Scientist: The target is a bacterial DUF2442 domain-containing protein, possibly just one domain of it, and the binder is an antibody Fv.

Target sequence: MLHLIDAKYVSDYRIWVSFDDGSDGVVNLSNLLKGPIFEPLKEFDQFKAFTVDPELETVVWSNGADLAPEFLKAHLEPNH

Starting design: VH: QVQLQESGAEVMKPGASVKISCKATGYTFTRYKMEWVKQRPGHGLEWIGEIKPKDGSTYYNEKFKGKATFTADTSSNTAYMQLSSLTSEDSAVYYCARGWNIFDYWGQGTTLTVSS VL: DIELTQSPATLSVTPGDSVSLSCRASQSVDVHLHWYQQKSHESPRLLIKYLHLSESGIPSRFSGSGSGTDFTLSINSVETEDFGMYFCQQIYSKPRTFGGGTKLEIK

Modelled complex:
């Protein structure tokens, strides 16, 4: 089972993530913040206020939004 | 804690081959790539390439194809780099580093001296 | 290959000075730019990843900035343990490449 180790805000709607399988990278969420729970996160101050929940081991926002580690990994920007 | 321990310094003659080892402890060896980097005075740091210990797949910087060969032994958690047909241009310090996209832990370096 | 050009080659400063080290890429590397420190007789140490993200345990006096092709490592109030070499690295494409380095030395 994949777990998130760390996540940091990079720029725009992009975050850096690292996983317990050793992989890391940048995820661009600009087109992935869809639905009522994610809509408030389009405000940058709200978007940047995520944390890594130590029990869920994934990205969470205070309004209850979260993103699964497998989802984040599937959307890593490709290497060139 | 993560540690990468490289083999000791080598003095070699031109035309010989050498195999540098990098033993990993403190993490799951098969979860990370192992990167190899060359450092010479006046040439800075040069990325040689990488190996995925999980499946043995490799990627080489074109400048080092035919010069460097990577292997990994998952039973001993050790990565290897062989350098062939040594010349004085191969005299350098060689580092292993744990990576994917960030090289967060480095070995202590292996000094190779090739003298005629 | 993406070329990284660091300037200046050498910075001579007194402890307590603040400095900026430049790294310029031959083409955009987006945010895929890292900074390493290498002290005399040591291996490189990751300082800053992905443009401006501090690695764990790195003092707050180190910061990164820039965009696309033009990047800066800033050291606010240099301490004696900061003297050494600084390298930028791009991971936008393979081969991974490093800048030629900036030597930070005592004046």
């Amino acid at each position: 089972m994949l777990h998130l180790i760390d996540a940091k805000y990079v720029s725009d709607y992009r975050i850096w993530v690292s996983f317990d399988d050793g992989s890391d990278g940048v995820v661009n969420l600009s087109n992935l913040l869809k639905g009522p729970i994610f809509e408030p996160l389009k405000e940058f101050d709200q978007f940047k206020a995520f944390t890594v929940d130590p029990e869920l081991e994934t990205v969470v926002w205070s309004n209850g939004a979260d993103l699964a580690p497998e989802f984040l990994k599937a959307h890593l920007e490709p290497n060139h | 804690q993560v540690q990468l321990q490289e083999s000791g310094a080598e003095v070699m003659k031109p035309g010989a081959s050498v195999k540098i080892s990098c033993k990993a402890t403190g993490y799951t060896f098969t979860r990370y790539k192992m990167e190899w980097v060359k450092q010479r005075p006046g040439h800075g740091l040069e990325w040689i390439g990488e190996i995925k210990p999980k499946d043995g797949s490799t990627y080489y910087n074109e400048k080092f194809k035919g010069k460097a060969t990577f292997t990994a032994d998952t039973s001993s958690n050790t990565a290897y780099m062989q350098l062939s047909s040594l010349t004085s241009e191969d005299s350098a310090v060689y580092y292993c580093a744990r990576g994917w996209n960030i090289f967060d832990y480095w070995g202590q370096g292996t000094t190779l001296t090739v003298s005629s | 290959d993406i070329e990284l050009t660091q300037s200046p080659a050498t910075l001579s400063v007194t402890p307590g000075d603040s400095v900026s080290l430049s790294c310029r890429a031959s083409q955009s590397v987006d945010v895929h730019l890292h900074w390493y420190q290498q002290k005399s007789h040591e291996s490189p140490r990751l300082l800053i990843k992905y443009l401006h993200l501090s690695e764990s345990g790195i003092p707050s006096r180190f910061s990164g900035s820039g965009s696309g092709t033009d990047f800066t490592l800033s050291i606010n109030s240099v301490e004696t343990e900061d003297f050494g070499m600084y390298f930028c690295q791009q991971i936008y494409s393979k081969p991974r490449t490093f800048g030629g380095g900036t030597k930070l030395e005592i004046k």

How does the antibody sit?

Colleague: Structures and outcomes here are all computational predictions, with no experiment to confirm them. Numbering runs sequentially along each chain.

The light chain covers the target's strands: Val31 lies against Val10 and Arg14, Lys49 against Trp16, Tyr50 against Trp16 and Val26, His52 against Val10, and Leu53 against Lys8 and Trp16. Light-chain Asp30 forms a salt bridge with target Arg14, though it is also near the like-charged Glu77, and light-chain Tyr92 and Ser93 meet the target's terminal His80. Heavy-chain Arg31, Tyr32, Trp100 and Asn101 follow the target from Asp20 to Asp24.

Scientist: With that as the reference, what does heavy-chain I102L do?

Colleague: Predicted affinity is essentially unchanged. Ile102 in CDR-H3 only grazes target Trp16 and Asp24, while leucine rests against Asp24. Rearranging a hydrophobic side chain beside a carboxylate probably offers little, and the reference keeps isoleucine.

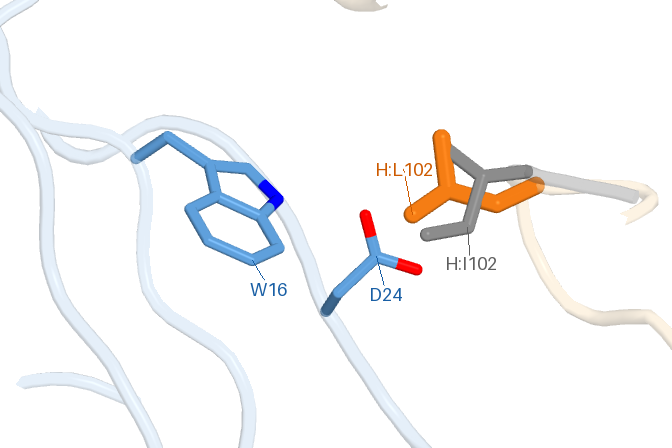
Heavy-chain I102L beside target Trp16 and Asp24, with the old side chain gray, the new one orange and target residues blue. Each close-up shows one of several predicted models, with close polar atoms joined by dashes; the text counts only contacts that most of the models share.

Scientist: And light-chain Y50D?

Colleague: It is expected to reduce affinity sharply. Tyr50 in CDR-L2 covers target Trp16 and Val26 and hydrogen-bonds to Asp24. The mutant has no reliable placement, so its contacts are unknown, but aspartate would plausibly remove that aromatic cover and bring a negative charge toward Asp24. Tyrosine stays.

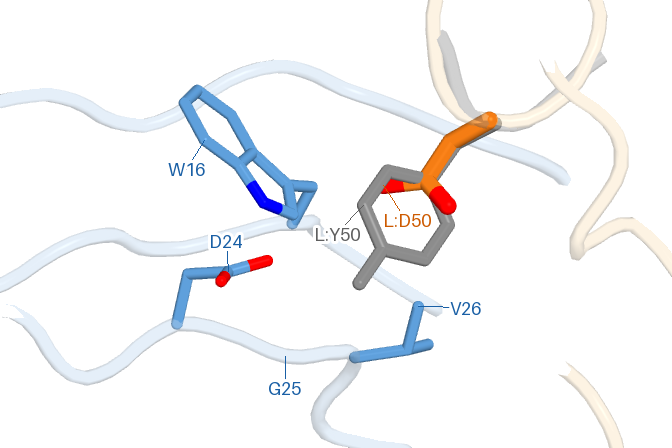
Light-chain Y50D, laid onto the reference pose, with target Trp16, Asp24, Gly25 and Val26.

Scientist: What about heavy-chain R31N with light-chain L51I?

Colleague: That design comes out about level in the prediction and isn't carried forward. In CDR-H1, asparagine does what arginine does, hydrogen-bonding to the backbone of target Asp20 and leaning on Asp21, so the positive charge seems dispensable. Neither residue at light-chain position 51 makes lasting contact with the target.

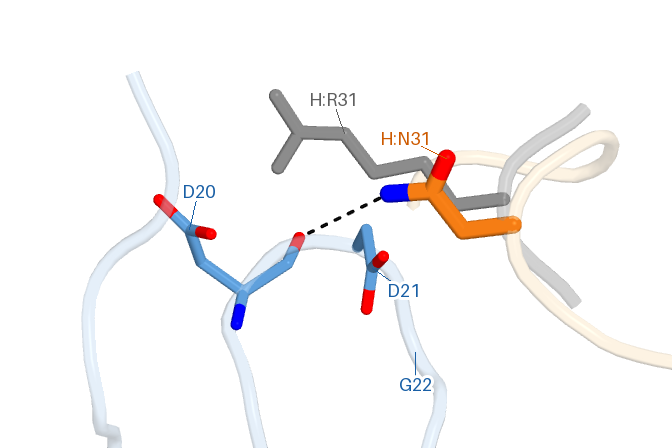
Heavy-chain R31N near target Asp20, Asp21 and Gly22.

Scientist: How does light-chain L53Y fare?

Colleague: Predicted affinity is far lower, so it is dropped. Leu53 in CDR-L2 nestles against target Lys8 and Trp16. With tyrosine, the complex cannot be modelled with confidence. The longer, rigid ring may not fit where leucine does.

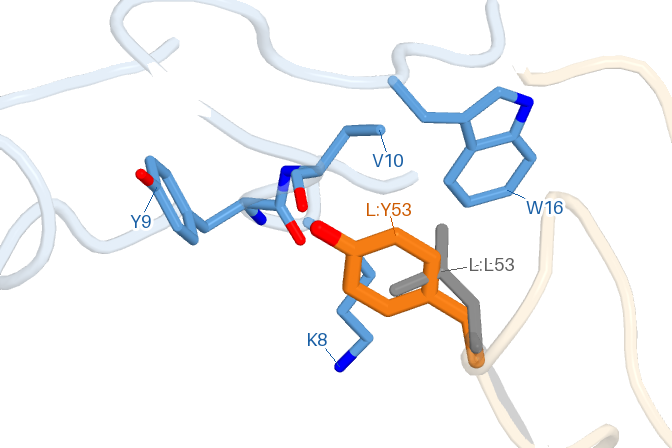
Light-chain L53Y, overlaid on the reference pose, with target Lys8, Tyr9, Val10 and Trp16.

Scientist: What happens with light-chain S93W?

Colleague: The modelled interaction hardly changes. Ser93 in CDR-L3 touches target His80, and tryptophan does the same without finding another partner. There appears to be room for bulk here but no reward for it, and the reference retains serine.

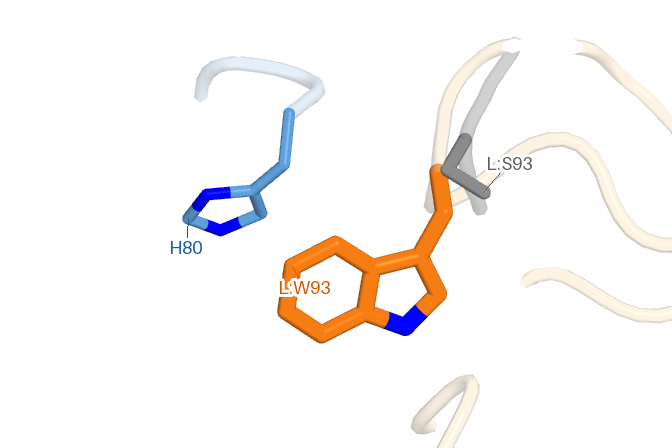
Light-chain S93W next to target His80.

Scientist: And heavy-chain R31N/W100N?

Colleague: The pair is predicted to boost binding and becomes the reference. Asn31 preserves arginine's contacts with target Asp20 and Asp21. In CDR-H3, Asn100 keeps tryptophan's hydrogen bond to the target Gly22 backbone but gives up the packing against Gly22 and Ser23. A small polar group may suit this stretch, though the contacts don't explain the gain, and neither mutation is tested alone.

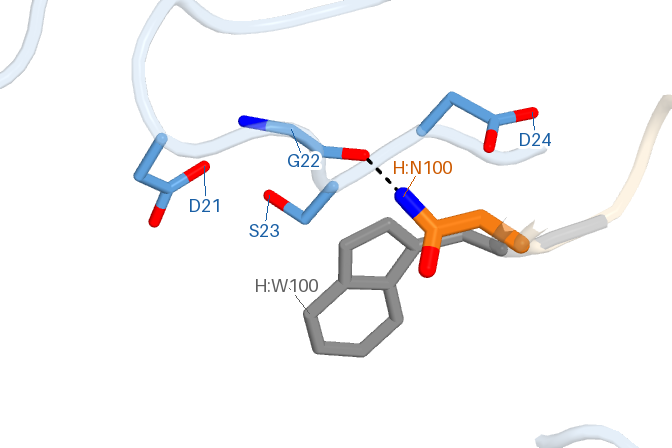
Heavy-chain W100N with target Asp21, Gly22, Ser23 and Asp24.

Scientist: What does light-chain R96Y do to that reference?

Colleague: It comes out behind in the prediction and is set aside. Arg96 in CDR-L3 just brushes target Asn79, and tyrosine makes no persistent contact. So small a difference hardly explains the loss. Arginine may help through its charge, since the target is acidic overall, or by supporting the neighboring loops.

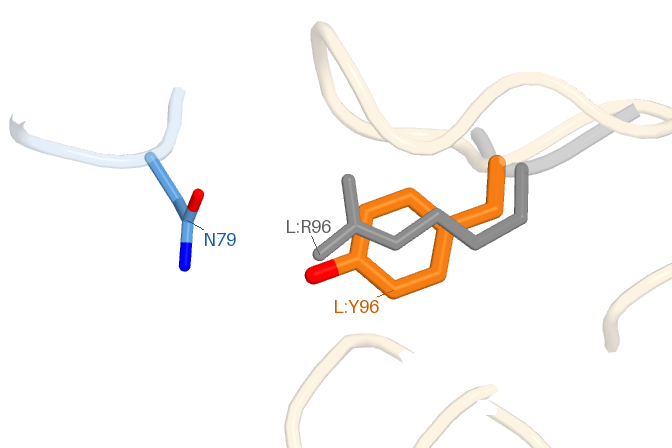
Light-chain R96Y near target Asn79.

Scientist: And light-chain P95T?

Colleague: Predicted affinity is higher, and Thr95 joins the reference. Neither proline nor threonine at this CDR-L3 position engages the target, so contacts give no explanation. Removing proline's ring frees the backbone, which might let the loop settle differently.

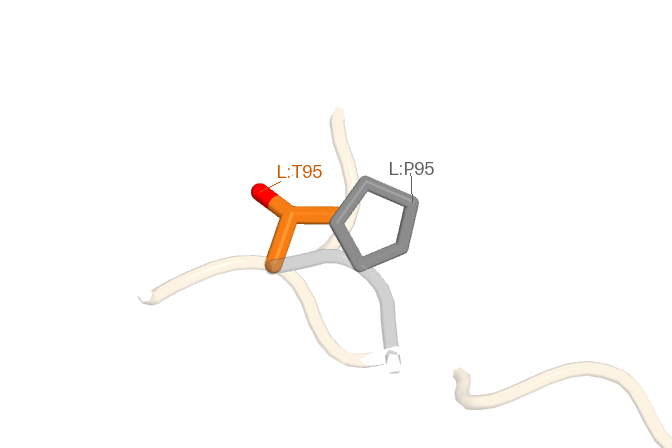
Light-chain P95T, with no target residue close enough to be drawn.

Scientist: What about heavy-chain N101S with light-chain S93D?

Colleague: The modelled interaction gets weaker, and neither is kept. Asn101 in CDR-H3 hydrogen-bonds to the backbone of target Asp24. Serine bonds to Asp24 differently, using its own backbone as well as its side chain. Light-chain position 93 only skims target His80, with either residue.

Elsewhere, heavy-chain Asn31 moves from target Asp21 to Asp20 and Gly22, heavy-chain Tyr32 leaves Gly22, and light-chain Lys49 leaves Trp16. The new contacts apparently don't compensate, but either mutation could be responsible.

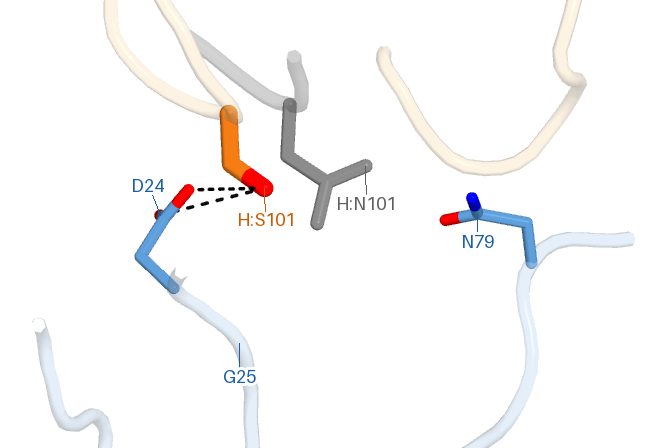
Heavy-chain N101S with target Asp24, Gly25 and Asn79.

Scientist: How does light-chain V31Y/R96K do?

Colleague: It is expected to reduce affinity, so the reference stands. Val31 in CDR-L1 now rests on target Val10. Tyrosine also reaches Arg14 and Val26 and hydrogen-bonds to Glu77, while Lys96 loses arginine's faint touch on target Asn79.

However, the antibody shifts, breaking the salt bridge from light-chain Asp30 to target Arg14 and pulling heavy-chain Tyr32 off Gly22. A residue can gain contacts while the design as a whole suffers, though the two mutations can't be separated here.

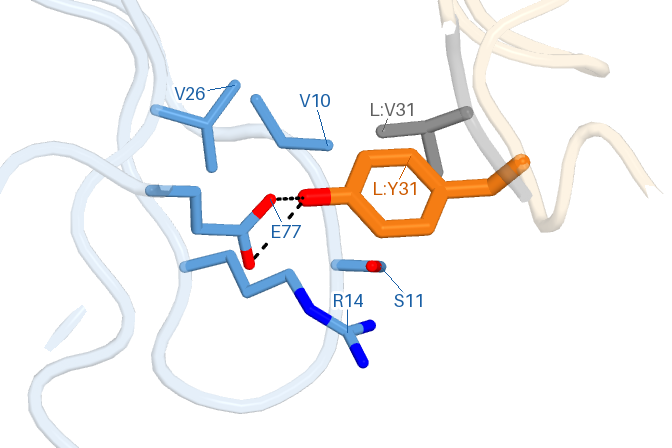
Light-chain V31Y with target Val10, Ser11, Arg14, Val26 and Glu77.

Scientist: And light-chain L53D/I91F?

Colleague: This design falls far behind in the prediction and is discarded. In the reference, Leu53 lies against target Lys8, and Ile91 in CDR-L3 grazes Asn79. The mutant yields no trustworthy pose, so there is no evidence of aspartate pairing with Lys8. Together with L53Y, this suggests a need for a compact hydrophobic residue at position 53, although Phe91 could also be the cause.

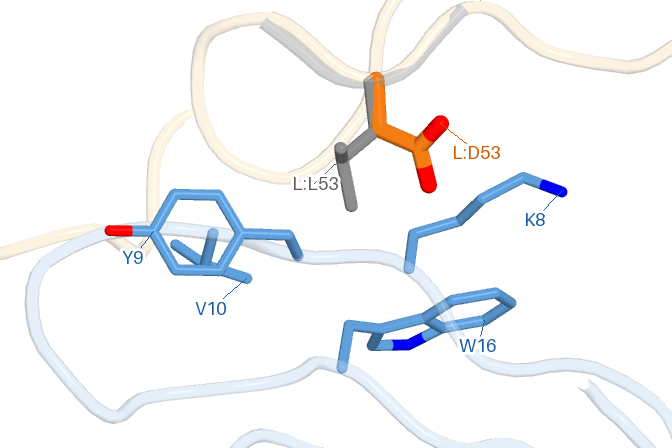
Light-chain L53D, superimposed on the reference pose, with target Lys8, Tyr9, Val10 and Trp16.

Scientist: What about heavy-chain N101L with light-chain Y92F?

Colleague: Together they are predicted to diminish binding greatly, and neither is adopted. Leu101 touches target Asp24 and bonds to it through its own backbone, but lacks asparagine's hydrogen-bonding side chain. Phe92 in CDR-L3 still lies against target His80, yet loses tyrosine's backbone-to-backbone hydrogen bond with it.

Heavy-chain Tyr32 and light-chain Lys49 again part from target Gly22 and Trp16. Losing polar anchors may be the cost, but the share of each mutation is unknown.

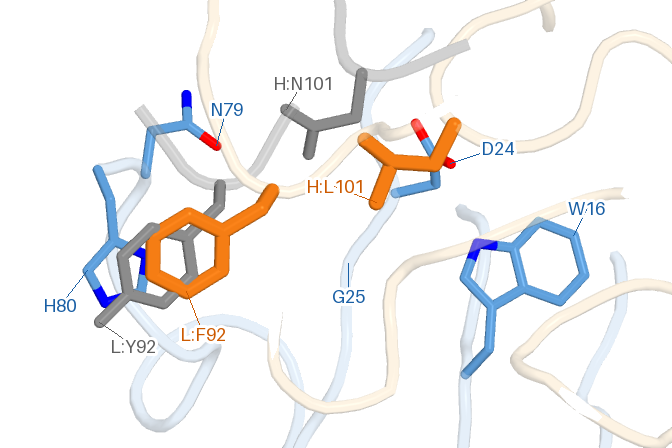
Heavy-chain N101L and light-chain Y92F with target Trp16, Asp24, Gly25, Asn79 and His80.

Scientist: And light-chain K94G?

Colleague: Predicted affinity is lower, so lysine remains. Lys94 in CDR-L3 lightly touches target Asn79 and His80, and glycine brushes only His80. Farther away, light-chain Tyr50 loses its hydrogen bond to target Asp24. Perhaps a more flexible loop, or the missing charge, alters how the antibody seats.

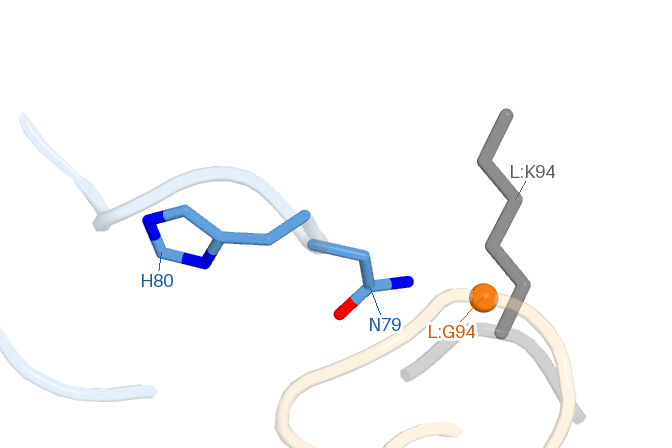
Light-chain K94G near target Asn79 and His80.

Scientist: What does light-chain H32Y do?

Colleague: It is expected to enhance affinity, and this design becomes the reference. His32 in CDR-L1 makes only glancing contact with target Arg14, Val26 and Glu77. Tyrosine rests against Val26 and hydrogen-bonds to Glu77. Its extra reach probably lets the ring cover a hydrophobic side chain while the hydroxyl meets a carboxylate.

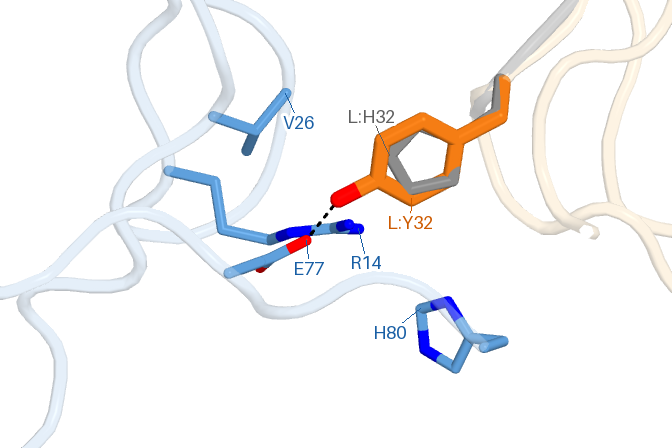
Light-chain H32Y with target Arg14, Val26, Glu77 and His80.

Scientist: And heavy-chain Y32L?

Colleague: That makes the modelled interaction weaker, and it isn't kept. Both residues at this CDR-H1 position lie against target Gly22, so the contacts don't reveal why. A flat ring may cover glycine's exposed backbone better than a branched side chain does.

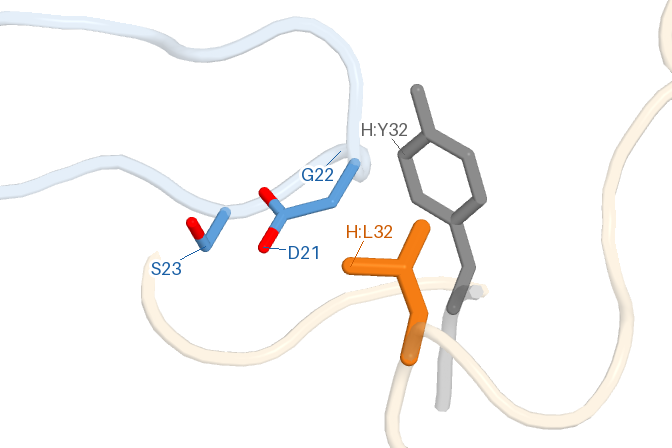
Heavy-chain Y32L with target Asp21, Gly22 and Ser23.

Scientist: How about light-chain K49N/Y92F?

Colleague: It comes out behind in the prediction, leaving the reference as it is. Lys49, a framework residue, lies against target Trp16, and the shorter asparagine loses that contact. Phe92 stays against target His80 without tyrosine's backbone hydrogen bonds. Phenylalanine has the same backbone, so this probably reflects repositioning.

The antibody does shift, with light-chain Tyr50 losing its bond to target Asp24 and heavy-chain Tyr32 leaving Gly22. Y92F never appears alone, so its part remains uncertain.

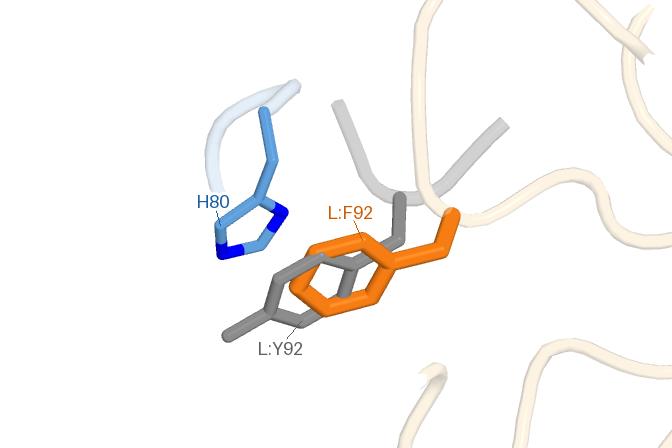
Light-chain Y92F beside target His80.

Scientist: Which design is best overall?

Colleague: The one carrying heavy-chain R31N/W100N and light-chain H32Y/P95T. Its predicted affinity is far higher than the starting design's, and its interface is modelled with confidence.

Final design: VH: QVQLQESGAEVMKPGASVKISCKATGYTFTNYKMEWVKQRPGHGLEWIGEIKPKDGSTYYNEKFKGKATFTADTSSNTAYMQLSSLTSEDSAVYYCARGNNIFDYWGQGTTLTVSS VL: DIELTQSPATLSVTPGDSVSLSCRASQSVDVYLHWYQQKSHESPRLLIKYLHLSESGIPSRFSGSGSGTDFTLSINSVETEDFGMYFCQQIYSKTRTFGGGTKLEIK

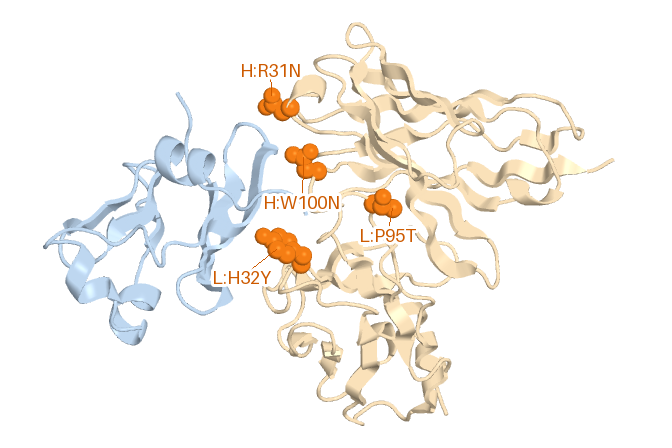
The whole final complex, with the target pale blue, the binder pale orange and side chains that differ from the start as orange spheres.

Scientist: So what does this target want from a binder?

Colleague: The predictions favor a light chain that covers the strands around target Trp16 and Val26. That means Tyr50 and Tyr32, whose rings supply packing while their hydroxyls reach target Asp24 and Glu77, and a compact hydrophobic Leu53 by Lys8 and Trp16. The best design also retains light-chain Asp30 paired with target Arg14, Val31 and His52 at Val10, Lys49 at Trp16 and Tyr92 at His80, though none is tested alone. In CDR-L3, the predictions prefer threonine to proline at 95, with Lys94 and Arg96 left in place.

On the heavy chain, they favor aromatic Tyr32 over target Gly22 and, less certainly because those mutations come in pairs, asparagines at 31, 100 and 101, the last bonding to the Asp24 backbone.

Avoid an acid at light-chain position 50, a bulky ring at 53, and changes that gain local contacts while displacing the rest of the interface. Whether any of these designs really binds remains unknown.